Side-chain substitutions in a nanobody modelled against a VOC family protein

The starting design is a nanobody that rests all three complementarity-determining regions (CDRs) against a VOC family protein from Staphylococcaceae. All structures and effects on binding described here are computed predictions, not measurements.

Target sequence: MKVTNLRLLTNNYQTMFHFYNDKLKLECMYGDLDSNYADFKFGDIYLSLFNKKAMMSVLNFKENDEFKNFQQAIIIKVDDLHATYDYVSKITNIITKPTERIEWGINCFHIVDPDENILEFYTDI

Starting nanobody sequence: QLQLVESGGGLVQAGGSMRLSCAASRNTYGSVMGWHRQAPGKQRELVAKIIFDFPKYADSVKGRFTISRDNTKNTVYLQMNSLKVEDTAVYYCAAYNLYSRRTYWGQGTQVTVSS

A model of the two together, with the target as the first chain:
Amino acid sequence: MKVTNLRLLTNNYQTMFHFYNDKLKLECMYGDLDSNYADFKFGDIYLSLFNKKAMMSVLNFKENDEFKNFQQAIIIKVDDLHATYDYVSKITNIITKPTERIEWGINCFHIVDPDENILEFYTDI
Amino acid sequence: QLQLVESGGGLVQAGGSMRLSCAASRNTYGSVMGWHRQAPGKQRELVAKIIFDFPKYADSVKGRFTISRDNTKNTVYLQMNSLKVEDTAVYYCAAYNLYSRRTYWGQGTQVTVSS
Repeated sequence: MKVTNLRLLTNNYQTMFHFYNDKLKLECMYGDLDSNYADFKFGDIYLSLFNKKAMMSVLNFKENDEFKNFQQAIIIKVDDLHATYDYVSKITNIITKPTERIEWGINCFHIVDPDENILEFYTDI
Repeated sequence: QLQLVESGGGLVQAGGSMRLSCAASRNTYGSVMGWHRQAPGKQRELVAKIIFDFPKYADSVKGRFTISRDNTKNTVYLQMNSLKVEDTAVYYCAAYNLYSRRTYWGQGTQVTVSS
């Protein structure tokens, strides 16, 4: 398995874009100040700015889950999603079961770690 | 593989309106969908983009162009009003996939605005 993205979840996209693009001067591979999504080159992975409400929708959380203040999602590509799911489901609660996201061309599932960082495990369809 | 097909281009007089369509071969709701244009001898430039329900526009087209989508038809639209001669270009539909980090392009549709 390998991490492909670290997605920072934000309601303050423009401020976050300015910090990483203009202050920290990371190489922006996709997006701009007026977007709601960006990818920055970050070593061998991408650091991404992602809309927090969109991630809550992906996790099937309702608007009334505002007390869940998720700050990031670690996006992990695996070779065998079913084997990964079989193992992970025995050690912790599953937030979403394996689901085909046709719009992205992946199959994925989600957990949270004990400090409420989101982990997304995915494979290409 | 994702395929994008533009339609709706043609000849229009300045001050007129035109609607472009971009039909996708599969659901693109979670992708960043956009319209770009390239005039002869110029670089391709962003016109409008949309991710989920959040559109953004280039300054040169704000107030005149509207990007929208119909998820039941896997289609993204560009409504162009108050067209100017400088809007003449080949218009390309684009989709950016958040996982492959590739941009998929249509073949383009010509828009010609005559004075």

Numbering is sequential along each chain and follows no antibody scheme. The binder's CDR1 touches target Tyr30 and Glu103, while CDR2 lies along the target loop from Asp32 to Asn36 and reaches a helix at Ala54. CDR3 lies across target strands bearing Arg7, Tyr37, Asp39 and Glu120, and also meets helical Trp104. Each mutant is made from, and compared with, the best nanobody so far, called the reference.

Leu98Tyr replaces a CDR3 leucine that rests against target Tyr37 and Phe50. Relative to the starting design, the mutation weakens the predicted association. The mutant cannot be placed reliably on the target, so its contacts are unknown, but a phenol ring may be too bulky for this site.

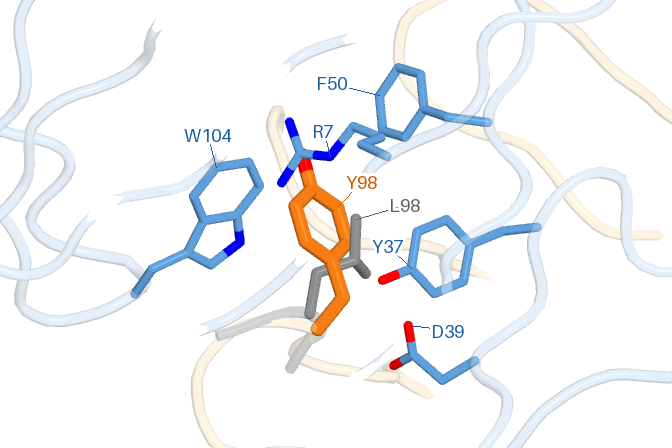
Leu98Tyr near target Tyr37 and Phe50, with the old side chain in gray, the new one in orange and target residues in blue. The close-ups each come from a single predicted structure, whose polar contacts are dashed; the description keeps to bonds found in a majority of the models.

Lys56Ser shortens a CDR2 side chain that lies against target Asp34. With this mutation, the binder is predicted to bind far more tightly, and the mutant becomes the reference. Ser56 hydrogen-bonds to the backbone of target Asp34 and touches Ser35. Binder framework residues Leu46 and Asp59 also come up to Asp34, the latter bringing like charges together. A small polar residue probably lets the nanobody settle closer to this loop, outweighing any repulsion.

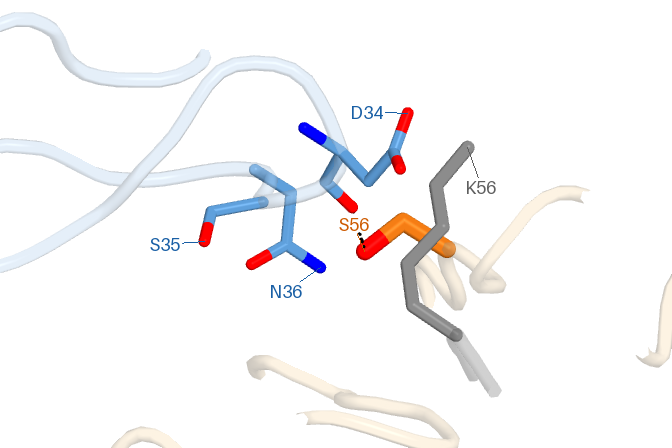
Lys56Ser beside target Asp34, Ser35 and Asn36.

Arg101Gly removes a CDR3 side chain that hydrogen-bonds to target Asn5 and leans on Tyr46. The prediction is a large loss for binding, and no dependable binding geometry emerges. The missing contacts and the extra flexibility that glycine gives a loop could both contribute.

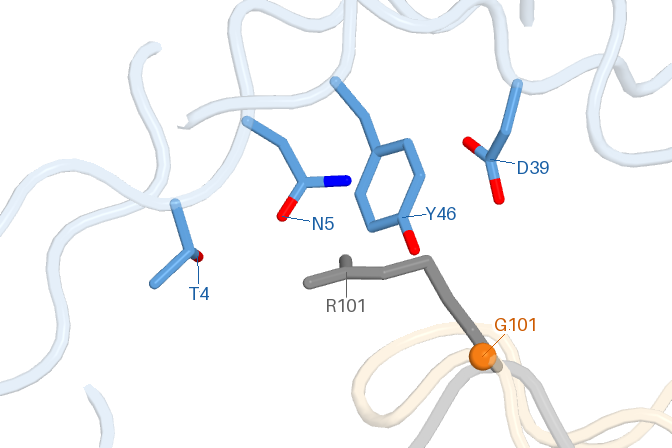
Arg101Gly with target Asn5, Asp39 and Tyr46.

Tyr99His alters a CDR3 residue that hydrogen-bonds to target Arg7 and Glu120 while nestling against Trp104, Ile106 and Tyr122. Relative to the reference, it weakens the modelled association. Histidine keeps the three hydrophobic neighbours and the bond to Glu120, but not the bond to Arg7. Elsewhere, CDR1 gains two hydrogen bonds while some contacts with target Asp34 and Ser35 disappear. The shorter side chain seems unable to reach both charged partners.

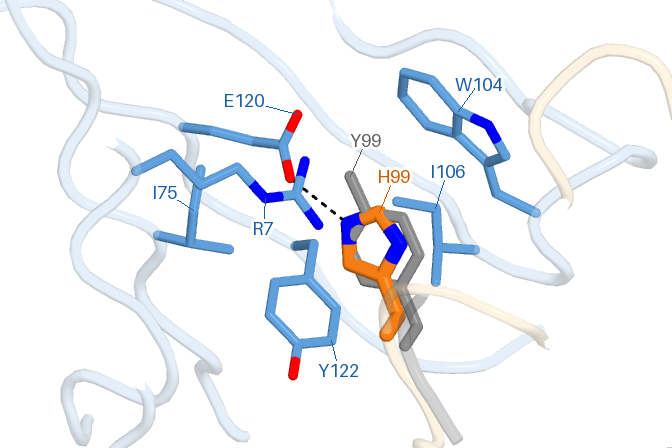
Tyr99His among target Arg7, Trp104, Glu120 and Tyr122.

Leu98Phe puts a nonpolar ring in place of the leucine, which in this reference contacts target Tyr37. The binder is expected to bind less tightly. Phenylalanine touches both Tyr37 and Phe50, and a few contacts form elsewhere, but binder Lys49 loses its hydrogen bonds to target Tyr30 and Ser35. Accommodating the ring may shift the nanobody at the expense of CDR2.

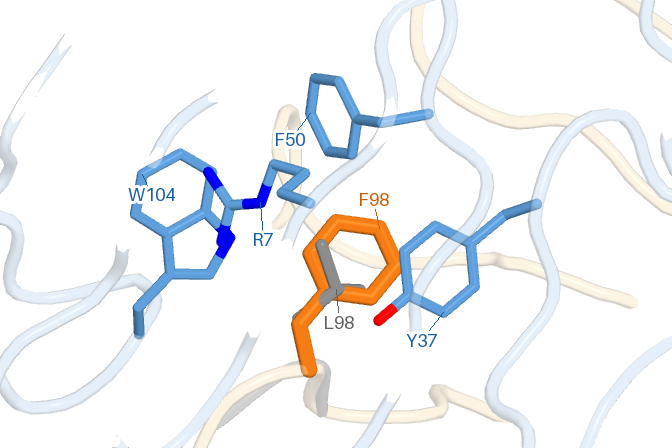
Leu98Phe near target Tyr37, Phe50 and Trp104.

Tyr99Leu exchanges the tyrosine linking target Arg7 and Glu120 for an aliphatic residue. In the computed ranking, this is a large loss for binding. The mutant has no well-defined position on the target, plausibly because leucine offers neither a hydrogen-bonding side chain nor a flat ring.

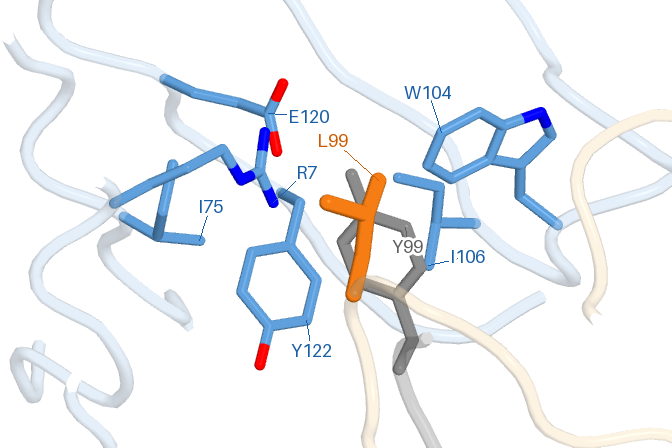
Tyr99Leu with target Arg7, Trp104, Ile106 and Glu120.

Ser31Leu enlarges a CDR1 residue that only grazes target Glu103. The mutation strengthens the predicted association and joins Lys56Ser in the reference. Leucine itself merely brushes target Glu103 and Trp104, but the backbone of binder Gly30 now hydrogen-bonds to Trp104. Binder Ser56 also gains contact with target Asn36, while binder Asn27 leaves Glu103. The benefit may be indirect, arising from how CDR1 sits.

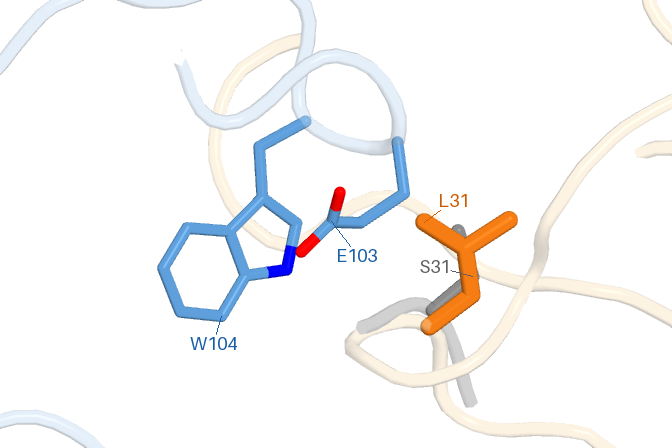
Ser31Leu beside target Glu103 and Trp104.

Tyr99Leu recurs in this new background, where the tyrosine still bonds to target Arg7 and Glu120. The binder is predicted to bind far less tightly, again with no reliable placement. The improvement in CDR1 apparently cannot make up for the missing tyrosine.

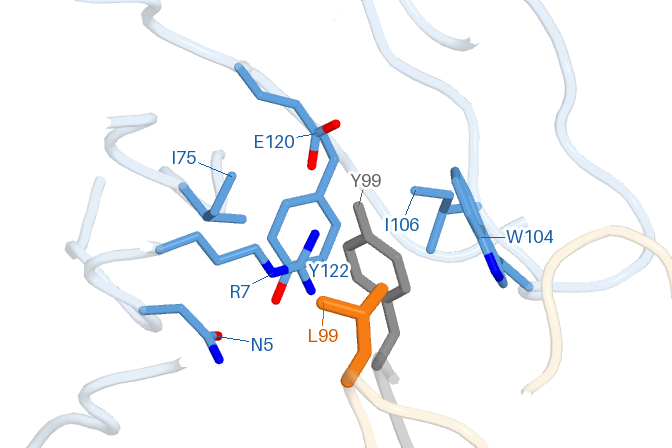
Tyr99Leu superimposed on the reference pose, near target Arg7, Trp104 and Glu120.

Val32Asp introduces a charge at a CDR1 position that contacts target Tyr30 and Tyr37. The result is a predicted gain for binding, and the mutation is carried forward. Aspartate gives up Tyr37 but stays against Tyr30 and hydrogen-bonds to it. A tyrosine hydroxyl is a good donor for a carboxylate, which may explain why a polar residue suits this aromatic patch.

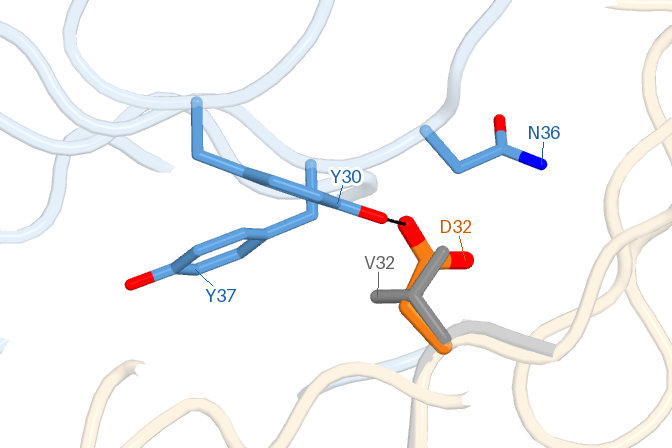
Val32Asp with target Tyr30, Asn36 and Tyr37.

Tyr96Trp changes a CDR3 residue that sits against target Tyr30 and Tyr37 and hydrogen-bonds to Asp39. Relative to the reference, it weakens the computed association. Tryptophan retains both aromatic partners without the bond to Asp39, and binder Arg101 gains a hydrogen bond to target Tyr46. The larger ring may fit less well, although this mutant does not separate size from the lost bond.

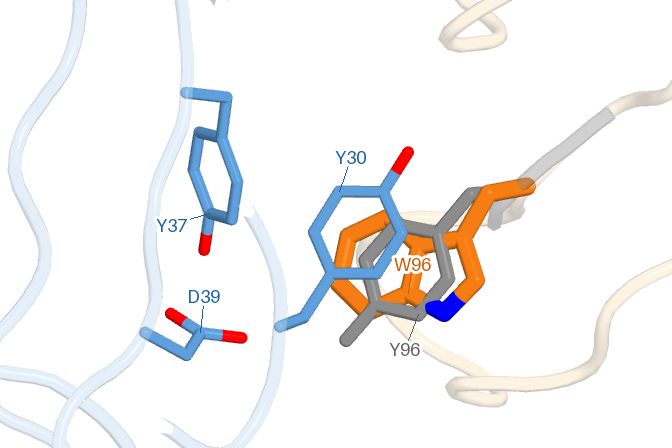
Tyr96Trp near target Tyr30, Tyr37 and Asp39.

Leu98Ile moves the branch point of the side chain lying on target Tyr37. The binder is expected to bind about as tightly as before, and the reference keeps leucine. Isoleucine touches target Tyr37 and Trp104, suggesting that the site accepts either aliphatic shape at this size.

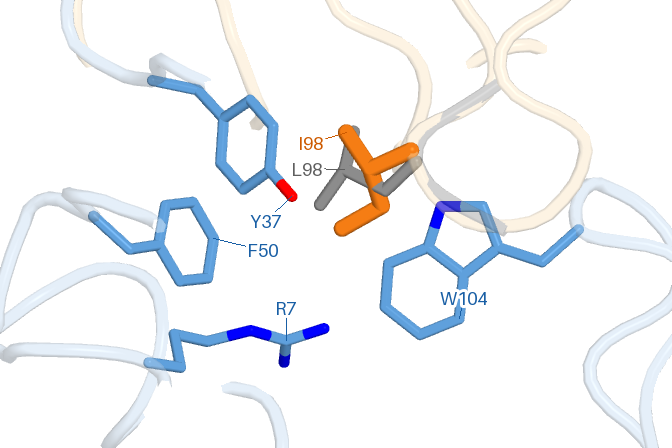
Leu98Ile among target Tyr37, Phe50 and Trp104.

Phe52Ser and Leu98Trp are made together. Binder Phe52, in CDR2, contacts target Ala54, Val58 and Trp104, while Leu98 contacts target Tyr37. The pair amounts to a large predicted loss for binding and yields no trustworthy complex. Crowding by tryptophan would agree with the other aromatic substitutions at position 98, but neither mutation is tested alone.

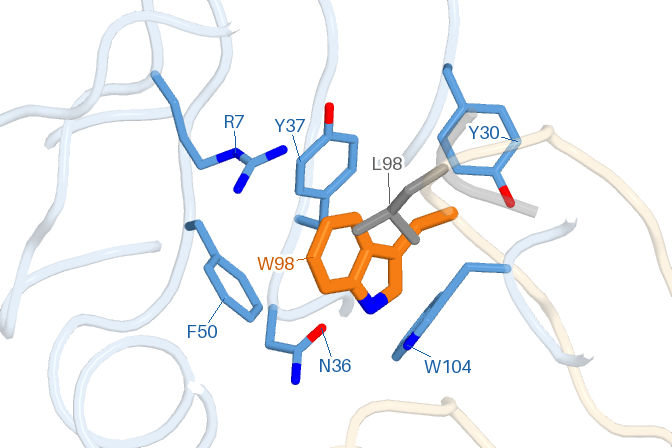
Leu98Trp with target Tyr30, Tyr37, Phe50 and Trp104.

Tyr99Val places a short, branched residue where tyrosine bonds to target Arg7 and Glu120 and meets Trp104, Ile106 and Tyr122. It greatly weakens the modelled association. Valine reaches only Trp104 and Ile106, so hydrophobic contact with these two appears insufficient.

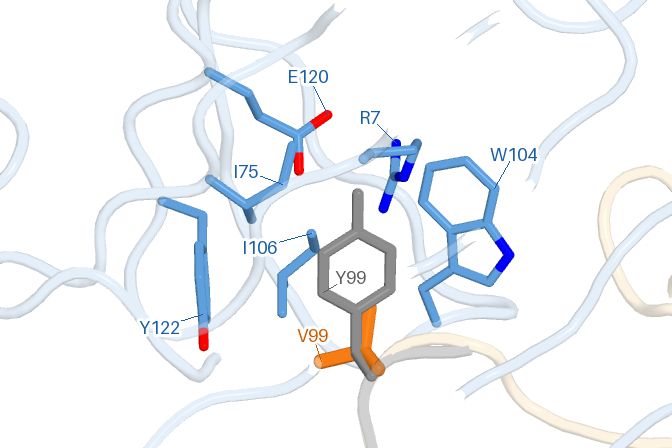
Tyr99Val near target Arg7, Trp104, Ile106 and Glu120.

Phe52Ala and Tyr96Phe together remove the ring touching target Ala54, Val58 and Trp104 and the hydroxyl bonded to target Asp39. With both, the binder is predicted to bind more tightly, and the double mutant becomes the reference. Ala52 only skims the target helix, and Phe96 stays against target Tyr30 and Tyr37. Binder Tyr29 now hydrogen-bonds to target Ser57 and contacts Val58, while binder Ile51 meets target Asn36. The smaller residue at position 52 may let CDR1 approach the helix, although the gain cannot be assigned to either mutation.

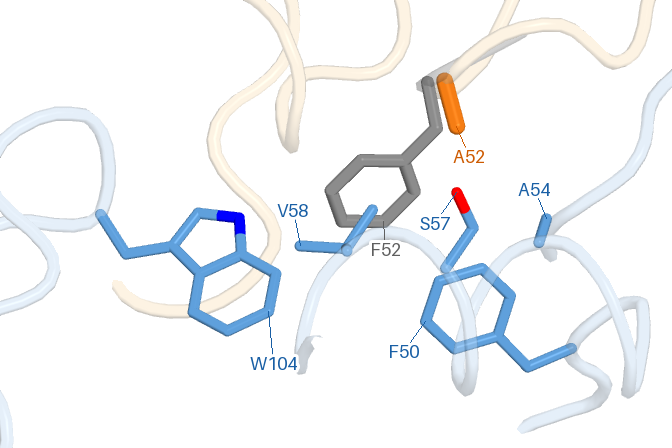
Phe52Ala beside target Ala54, Ser57, Val58 and Trp104.

Leu98Tyr and Tyr99Glu replace adjacent residues, the first now touching target Tyr37 and Phe50 and the second bonded to target Arg7 and Glu120. The combination is a large computed loss for binding. Tyr98 adds contact with target Trp104, and Glu99 forms a salt bridge with Arg7 but lies close to the negatively charged Glu120. Repulsion and the missing ring probably compound the penalty already seen for Leu98Tyr alone.

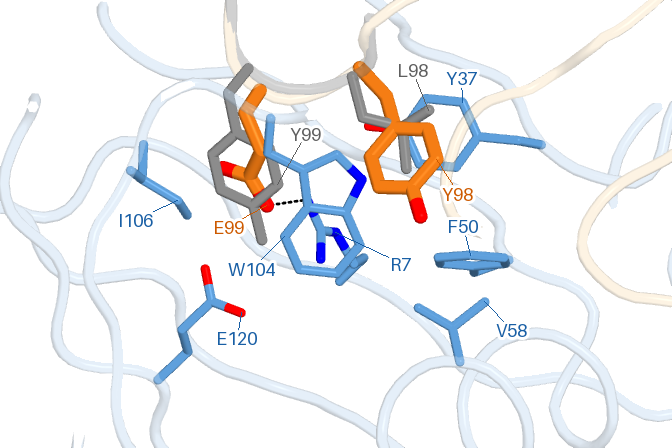
Leu98Tyr and Tyr99Glu with target Arg7, Tyr37, Phe50 and Glu120.

Tyr99Trp enlarges the ring that bridges target Arg7 and Glu120. The binder is expected to bind less tightly. Like histidine, tryptophan bonds to Glu120 and contacts target Trp104, Ile106 and Tyr122, but makes no bond to Arg7. The backbone of binder Leu98 takes up Arg7 instead, while binder Gly30 loses its bond to Trp104. A ring with a hydrogen-bond donor seems to replace tyrosine only in part.

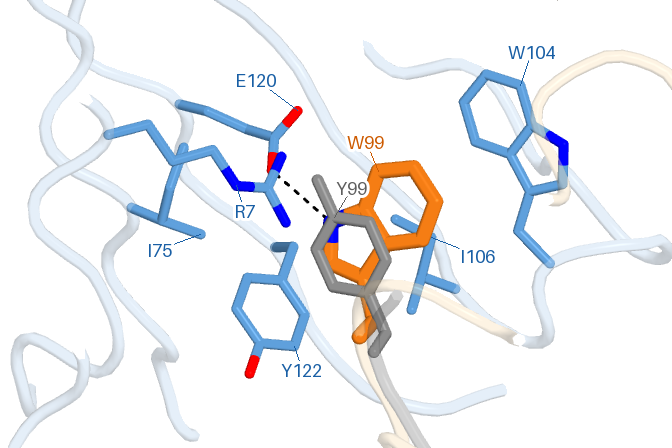
Tyr99Trp among target Arg7, Trp104, Glu120 and Tyr122.

Tyr29Phe removes the hydroxyl from a CDR1 residue that hydrogen-bonds to target Ser57 and rests on Val58. The predicted association is essentially unaltered, and the reference keeps tyrosine. Phenylalanine preserves only the Val58 contact, implying that the bond to Ser57 contributes little.

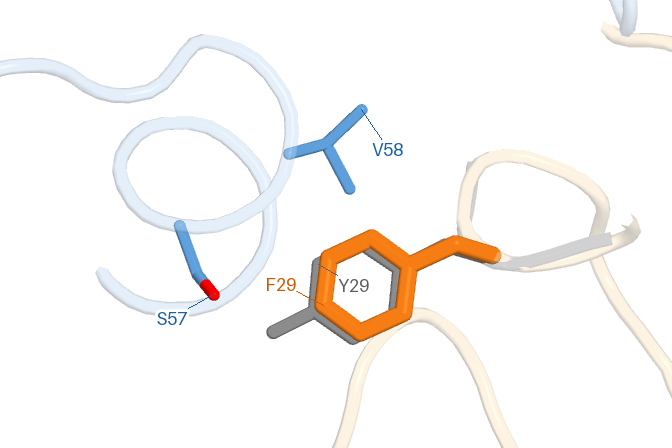
Tyr29Phe beside target Ser57 and Val58.

The best design overall carries Ser31Leu, Val32Asp, Phe52Ala, Lys56Ser and Tyr96Phe. Its interface is modelled with confidence, and its predicted binding ranks far above that of the starting design.

Final nanobody sequence: QLQLVESGGGLVQAGGSMRLSCAASRNTYGLDMGWHRQAPGKQRELVAKIIADFPSYADSVKGRFTISRDNTKNTVYLQMNSLKVEDTAVYYCAAFNLYSRRTYWGQGTQVTVSS

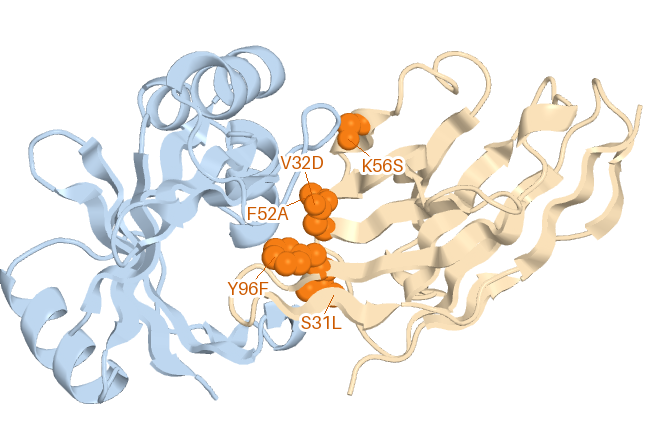
The whole final complex, with the target in pale blue, the binder in pale orange and side chains that differ from the start as orange spheres.

Against this target, the predictions favor an interface anchored by CDR3. Binder position 99 is best served by tyrosine, whose hydroxyl links target Arg7 and Glu120 while its ring meets Trp104, Ile106 and Tyr122. Position 98 prefers leucine or isoleucine against target Tyr37, and arginine is strongly preferred to glycine at position 101, where in the final design it pairs with target Asp39 and bonds to Tyr46. Position 96 suits a single six-membered ring against target Tyr30 and Tyr37, with phenylalanine favored in combination with alanine at position 52.

Around this core, the predictions favor a small polar serine at binder position 56 against the target loop backbone, aspartate at 32 to bond with target Tyr30, and leucine at 31, while tyrosine and phenylalanine serve about equally at 29. They disfavor aromatic residues at 98, tryptophan at 96, lysine at 56 and every tested replacement of Tyr99, above all those without a ring.